# Minibinder design against a Rhizobium meliloti transcriptional regulator

The target was a helix-turn-helix transcriptional regulator from Rhizobium meliloti.

Target sequence: MRAFAQQGSTPKRGWLAAVFDRNLALAIEAMHAKAQIAWTVDELAKKAGMSRSAFAARFKVVVGQTPVAYLTEWRIHQAARLIERNADRLSVIARSIGYQSEAAFTKAFTKVMGIVPSEYRKRVSDTYGGSAAGVIAEMREAA

Starting binder sequence: MDEEFVEEVEELFEEIVEAVEKGNYEKARRIYRKAMRRLDEKIAKVKDIVDRAIYQVIRLKVEIQYRKLLRQ

Co-folded model of the target and the binder:
């Protein structure tokens, strides 16, 4: 009984099961293994054994976003995990995930996470309990 | 690919949505953390790098949807 799962903000049933695609997963694994690389769609398509246009179209259908947008989301979520787990300077974290400047990192992080990285770090430190607590506190603050 | 596991994650997300709709953000956070732990455990156990990448996509999609839900 899942009819209401398709209304409002709830994703449709099967929305997670639809992501299986072994060829796309090769390109995805490459991005996950080396997020700092400035991947192009052409390079990722080669990893998947697909033409550029077929890869871009299939990736959007299966993953629900473009390859470039996915890499940005992946980088930022990895950065959030790094912020939670260590005291490295934000500039170091930014470079480790592929940003050439802390300013570029801050802009991307803020767009994805809704708050600046330094504020995210402060809230995680204050609440001790990790990413789940930080995410909910972030959402309440933004409201 | 463990389809039963993926269905369980989807069910957990529906419980998150219900909790948020009722204003119970503490419950939503607890269920979200449970889902993330289950995904992290699955990812750690999977040997096939392709299957592991797929579960990591699933994990990221759940994170994105959770953040979107809280911003609504």
């Amino acid at each position: 009984m899942r009819a209401f799962a398709q209304q409002g903000s709830t994703p449709k049933r099967g929305w997670l099961a639809a992501v299986f695609d072994r060829n796309l997963a090769l390109a995805i694994e490459a991005m996950h293994a080396k997020a700092q690389i400035a991947w192009t769609v052409d390079e990722l398509a080669k990893k998947a054994g697909m033409s550029r246009s077929a890869f871009a179209a299939r990736f959007k259908v299966v993953v629900g976003q473009t390859p470039v947008a996915y890499l940005t989301e992946w980088r930022i979520h990895q950065a959030a995990r790094l912020i939670e787990r260590n005291a490295d300077r934000l500039s170091v974290i930014a470079r480790s995930i592929g940003y050439q400047s802390e300013a570029a990192f801050t802009k991307a992080f803020t767009k994805v996470m809704g708050i600046v990285p330094s504020e995210y770090r402060k809230r995680v430190s204050d609440t001790y309990g990790g990413s789940a607590a930080g995410v909910i506190a972030e959402m309440r603050e933004a409201a | 690919m463990d389809e039963e596991f993926v269905e369980e994650v989807e069910e957990l997300f529906e419980e998150i949505v219900e909790a948020v709709e009722k204003g119970n953000y503490e419950k939503a956070r607890r269920i979200y953390r449970k889902a993330m732990r289950r995904l992290d455990e699955k990812i750690a156990k999977v040997k096939d790098i392709v299957d592991r990448a797929i579960y990591q996509v699933i994990r990221l999609k759940v994170e994105i949807q959770y953040r979107k839900l809280l911003r609504q």

All structures and effects on binding were computed with a model, not measured.

## The middle of the binder's third helix

The first mutant, I58T/L60D, changed binder Ile58, which lay against target Leu16 and Val19, and binder Leu60, which sat among target Tyr70, Glu73, Trp74 and His77. It came out behind the starting design, the initial baseline, in the prediction. The model could not place it reliably. Lost hydrophobic packing and a carboxylate near target Glu73 were plausible causes, though the two mutations were not separated.

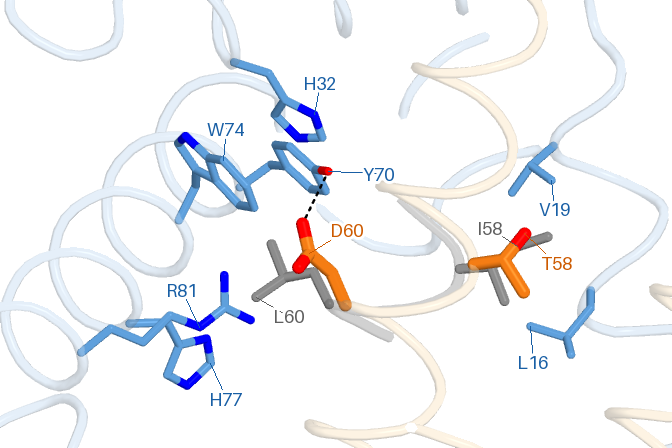
L60D and I58T near target Leu16, Val19, Tyr70, Trp74 and His77, with old side chains in gray, new ones in orange and target residues in blue. Each close-up shows one of several predicted models, with close polar atoms joined by dashes; the text goes by what most predictions agree on, which may be fewer bonds.

I64E replaced a binder isoleucine that rested on target Glu73. It was predicted to impair binding severely, and no dependable bound structure emerged. The likeliest explanation was repulsion between the new glutamate and the target's, compounded by the loss of a nonpolar surface.

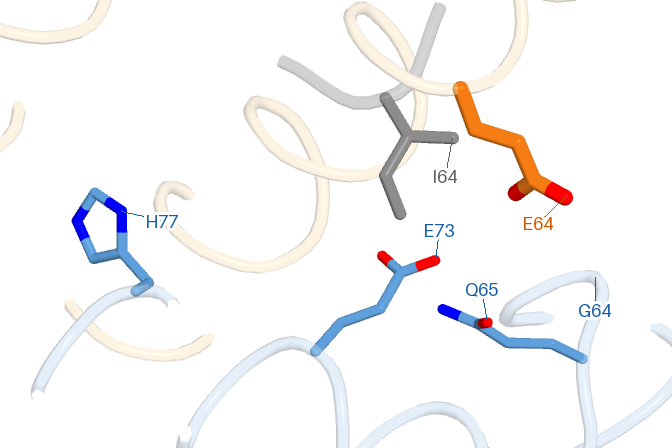
I64E beside target Gly64, Gln65, Glu73 and His77.

## Polar contacts and the rim

In Y32F/D51E/Q56E/Q65E, the original Tyr32 had no consistent partner and Asp51 only grazed target Phe20 and Arg22. Binder Gln56 hydrogen-bonded to target His32, and binder Gln65 lay on target Pro11 and Trp15. The mutant was level with the baseline by the score and was not kept. The new Glu56 retained the hydrogen bond and reached target Trp74, while the new Glu65 lost target Pro11, so gains and losses may have cancelled.

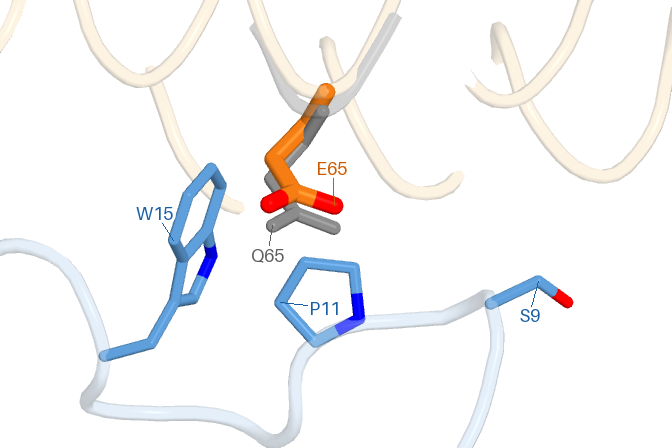
Q65E with target Ser9, Pro11 and Trp15.

E10P/A53L/E63T/R67K altered binder Glu10, which hydrogen-bonded to the backbone of target Gly14, Trp15 and Leu16. Binder Ala53, Glu63 and Arg67 touched target Glu29, His77 and Met113, respectively. Predicted binding was essentially unchanged, and the baseline stayed. In a shifted pose, the new Pro10 lacked those hydrogen bonds, but Leu53 spread across target Val19, Ala25, Ile28, Glu29 and His32, and binder Asp40 formed a salt bridge with target Arg81. These additions may have offset a looser first helix.

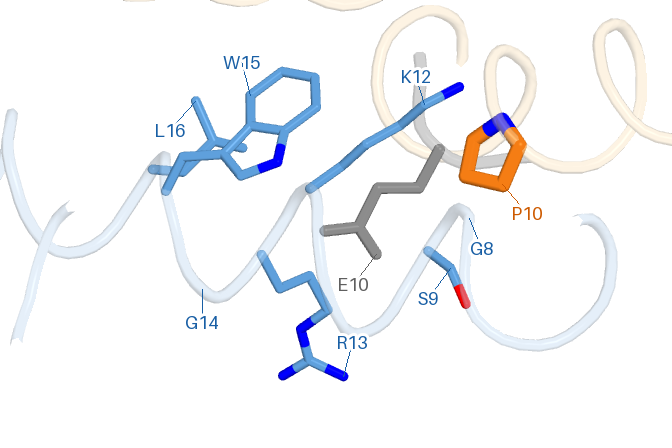
E10P near target Lys12, Gly14, Trp15 and Leu16.

E26A removed a glutamate in the binder's second helix that had no lasting contact with the target. The prediction was about the same, and the mutation was set aside. The alanine just brushed target Glu141, and binder Arg29 gained a salt bridge to that residue, an ion pair apparently worth little here.

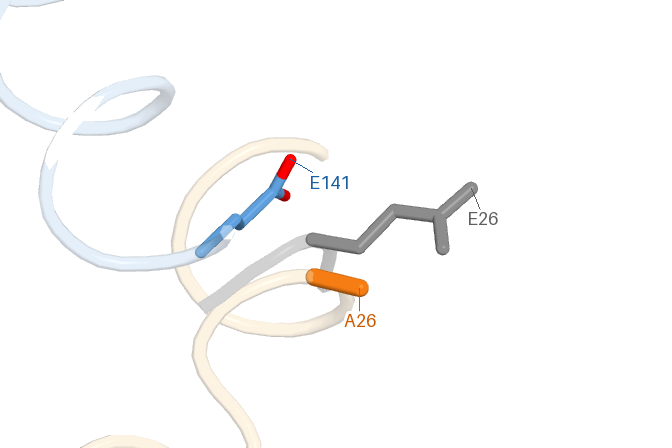
E26A next to target Glu141.

Y32F, now alone, took the hydroxyl off another second-helix residue without a regular partner. It tied with the baseline by the score and was not adopted. The phenylalanine met target Ala133 and binder Arg29 met target Ala137, contacts probably too peripheral to matter.

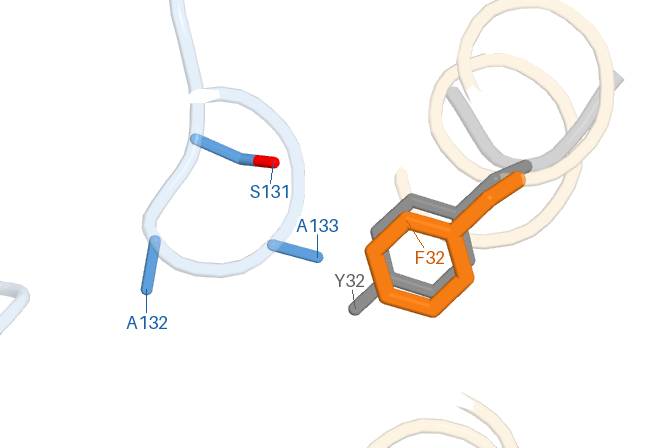
Y32F alongside target Ser131, Ala132 and Ala133.

## Packing along the first and third helices

A53L/I64V/R67K/L69V changed binder residues that touched target Glu29, Glu73, Met113 and, faintly, Ser9, in that order. This mutant was inferior by the score, and its position on the target was uncertain. Since A53L and R67K had appeared in a neutral combination, suspicion fell on the shortened side chain at binder position 64, although nothing isolated it.

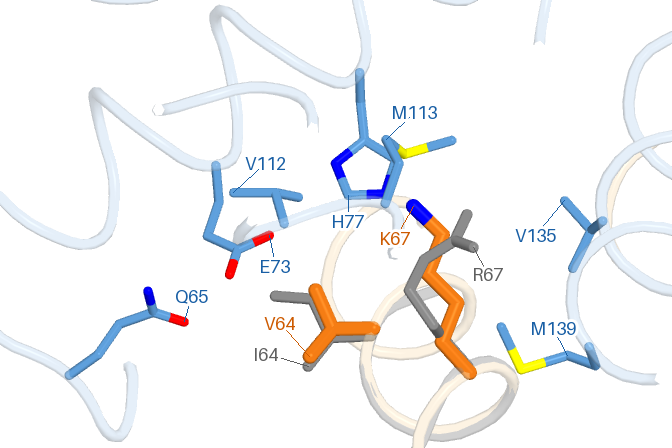
R67K and I64V, laid onto the earlier design's pose, near target Glu73, His77, Val112 and Met113.

V6I enlarged a valine in the binder's first helix that touched target Leu16. It made no appreciable difference to predicted binding and was dropped. The isoleucine also reached target Ala17 and Phe20, but binder Leu60 lost target Trp74, suggesting that packing had merely been redistributed.

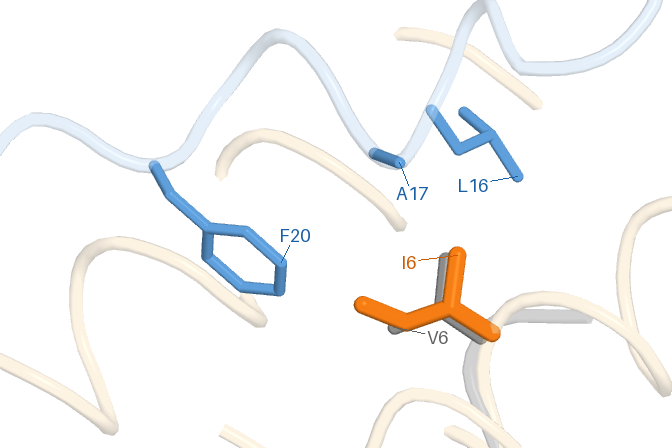
V6I against target Leu16, Ala17 and Phe20.

V57I made the same substitution at binder Val57, which nestled among target Val19, Ile28 and Tyr70. The mutant came out behind in the prediction, with no trustworthy placement. Because the side chain remained hydrophobic and branched, a shortage of room was the natural inference.

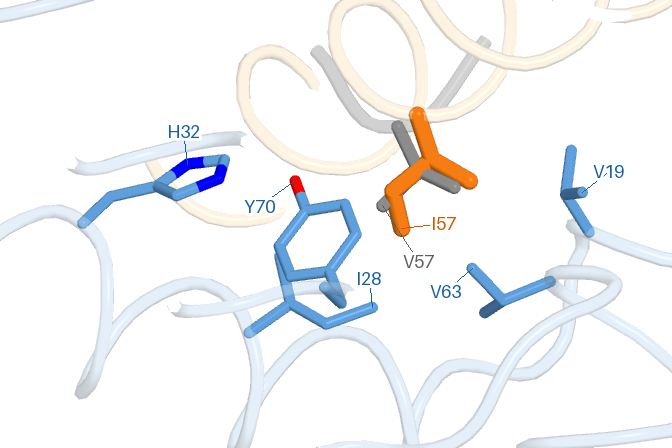
V57I among target Val19, Ile28, His32, Val63 and Tyr70.

## The binder's N-terminus and the start of its third helix

M1Y replaced the binder's first residue, a methionine lying on target Phe20. It was predicted to improve binding and became the baseline. The tyrosine hydrogen-bonded to the backbone of target Ala18, and the binder shifted: its Ile49 reached target Leu26 and its Arg52 formed a salt bridge with target Glu29, while packing on target Ala25 was lost. The benefit could have come from the hydrogen bond, the new pose or both.

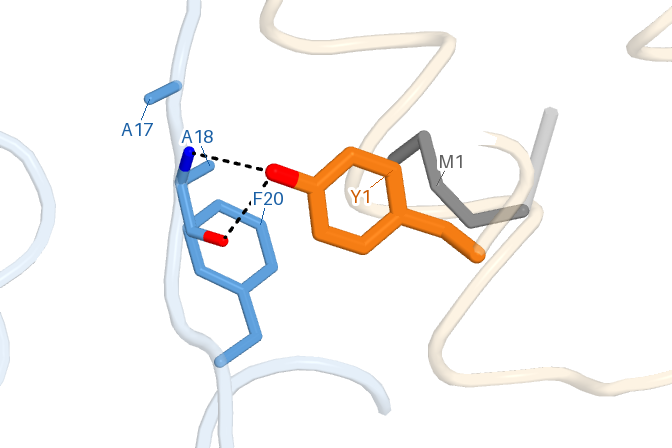
M1Y with target Ala17, Ala18 and Phe20.

R52A truncated the binder arginine that now leaned on target Glu29 and paired with its charge. The result was inferior to the new baseline by the score. Alanine scarcely reached the glutamate, and binder Val50, Ala53 and Ile64 also lost contacts. The arginine therefore seemed to steady this particular pose.

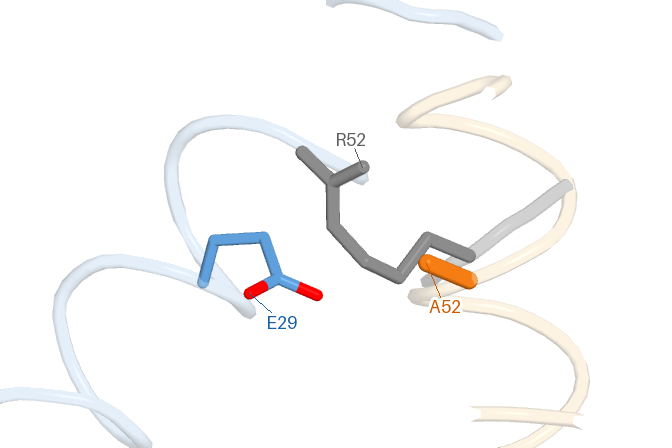
R52A opposite target Glu29.

I49P/I54Q exchanged binder Ile49, which touched target Arg22, Leu26 and Glu29, and binder Ile54, which touched target Ala18 and Phe20. It came out even in the prediction, leaving the baseline in place. The pose moved, with the proline on target Glu29 and the glutamine on target Phe20 and Ala25. Binder Tyr1 gave up its hydrogen bond but joined binder Val6 on target Phe20, perhaps a fair exchange. Proline was probably tolerated because it sat at the start of the helix, where a backbone NH is not needed.

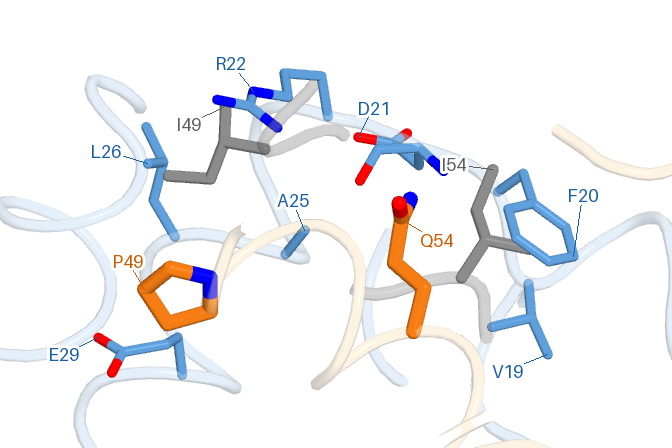
I54Q and I49P near target Phe20, Arg22, Ala25, Leu26 and Glu29.

Y1N put asparagine in place of the binder tyrosine bonded to the backbone of target Ala18. It was predicted to impair binding. The asparagine found no stable partner, and as the binder moved, its Ile49, Val50 and Arg52 lost packing. Alongside methionine and tyrosine, this suggested that a short polar residue could not anchor the terminus.

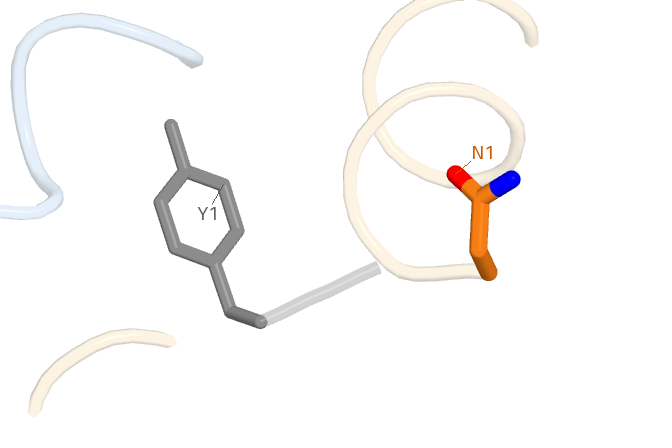
Y1N, with the old binder laid onto the new pose and no target residue near enough to be drawn.

## The central face and the outer surface

E10L/V57I/K61R/E63L involved binder Glu10, bonded to the backbone of target Gly14 through Leu16, and binder Val57, now against target Phe20, Ile28 and Tyr70. Binder Lys61 touched target Ala3, Phe4 and Leu16, while binder Glu63 touched target His77 and paired with target Arg81. The mutant fell behind the baseline in the prediction. In an altered pose, the leucines lacked the glutamates' polar bonds, the isoleucine added target Val63, and the arginine hydrogen-bonded to target Gln65. Binder Val6 and Val9 left target Leu16. Crowding at position 57 would have fitted the earlier V57I result, but any of the mutations could have contributed.

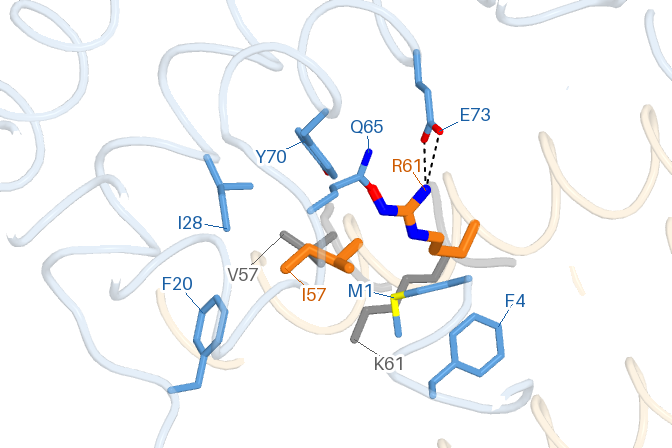
K61R and V57I with target Phe4, Phe20, Ile28, Gln65 and Tyr70.

E7R/Y32W changed binder Glu7 and Tyr32, in the first and second helices, neither of which engaged the target consistently. The pair was superior by the score and was carried forward. Neither new side chain made a steady contact either, so the contacts did not explain the gain.

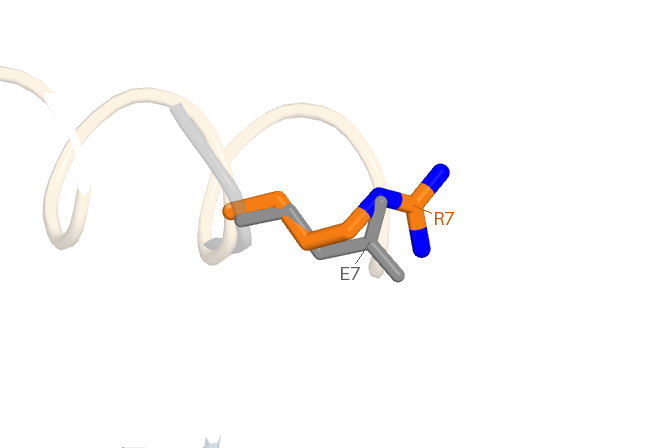
E7R, with no target residue close enough to be shown.

I49P/I54Q/Q56E/K61M again replaced the binder isoleucines facing target Arg22, Leu26 and Glu29 and target Ala18 and Phe20. It also changed binder Gln56, on target His32, and binder Lys61, which in this baseline touched target Leu16. It came out ahead in the prediction and became the baseline. The pose shifted, the methionine settled among target Trp15, Leu16, Val19 and Val63, and the glutamate hydrogen-bonded to target His32 while touching target Trp74. An uncharged, flexible chain plausibly suited that hydrophobic patch better than lysine. The other mutations had appeared in neutral mutants, but on different baselines, so K61M could not take sole credit.

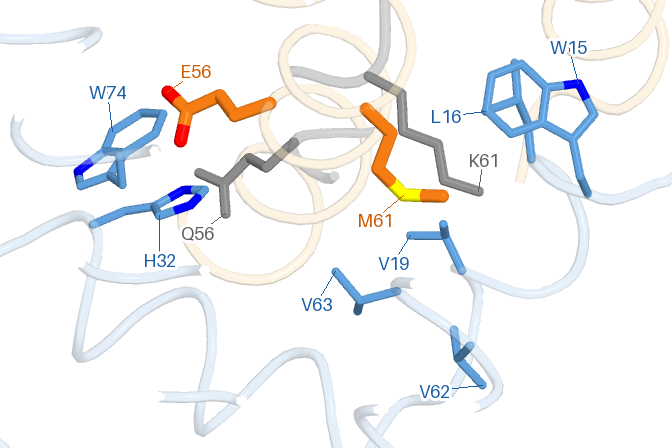
K61M and Q56E with target Trp15, Leu16, Val19, His32, Val63 and Trp74.

V57A trimmed the binder valine that contacted target Val19, Ile28 and Tyr70. It was predicted to improve binding and was kept. The alanine touched only target Ile28. With isoleucine having fared worse than valine, the trend suggested a tight spot where a small residue let the surrounding helix sit more comfortably.

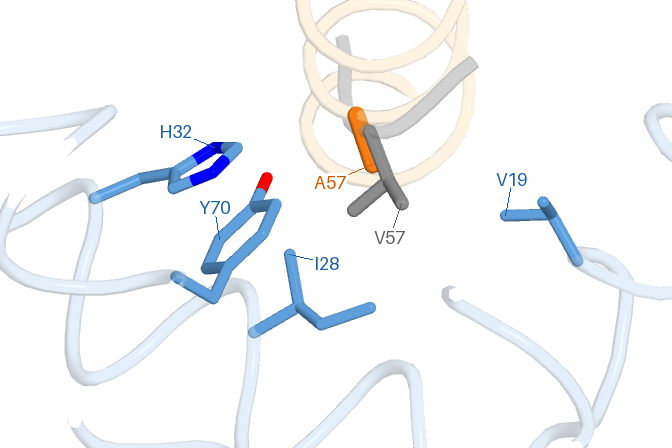
V57A facing target Val19, Ile28, His32 and Tyr70.

## The interface as a whole

The best design carried M1Y/E7R/Y32W/I49P/I54Q/Q56E/V57A/K61M. It came out far ahead of the starting design in the prediction, with a confidently modelled interface.

Final binder sequence: YDEEFVREVEELFEEIVEAVEKGNYEKARRIWRKAMRRLDEKIAKVKDPVDRAQYEAIRLMVEIQYRKLLRQ

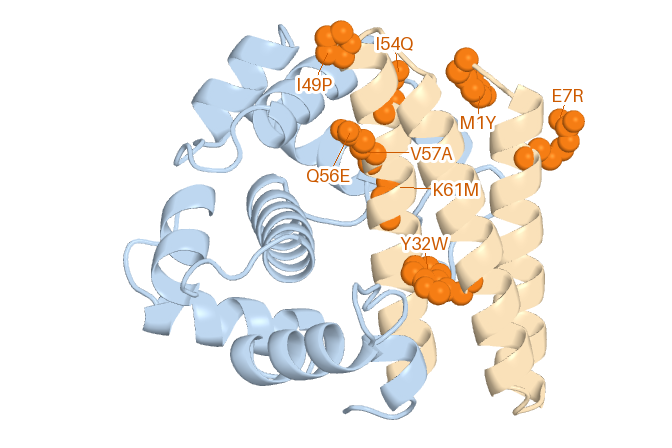
The final complex, with the target in pale blue, the binder in pale orange and side chains that differ from the start as orange spheres.

The predictions favored a largely hydrophobic face on the binder's third helix: Ile58 and Met61 against target Leu16 and Val19, Leu60 against target Tyr70 and Trp74, and Ile64 over target Glu73. Within that face, position 57 did best with a small side chain against target Ile28. Binder position 56 could hydrogen-bond to target His32 as either glutamine or glutamate, and positions 49 and 54 together tolerated proline and glutamine.

At the binder's N-terminus the predictions preferred tyrosine, which ended on target Phe20 alongside binder Val6. Binder Glu10 held the target backbone from Gly14 to Ala17, although one combination lost it without penalty. Binder Arg52 mattered in the pose where it paired with target Glu29, and Arg7 and Trp32 helped as a pair for no evident reason.

The changes to avoid, according to the predictions, were a negative charge at binder position 64 above all, polar replacements at 58 and 60 together, added bulk at 57, and a short polar residue at position 1. Extra contacts at the rim brought no predicted gain by themselves.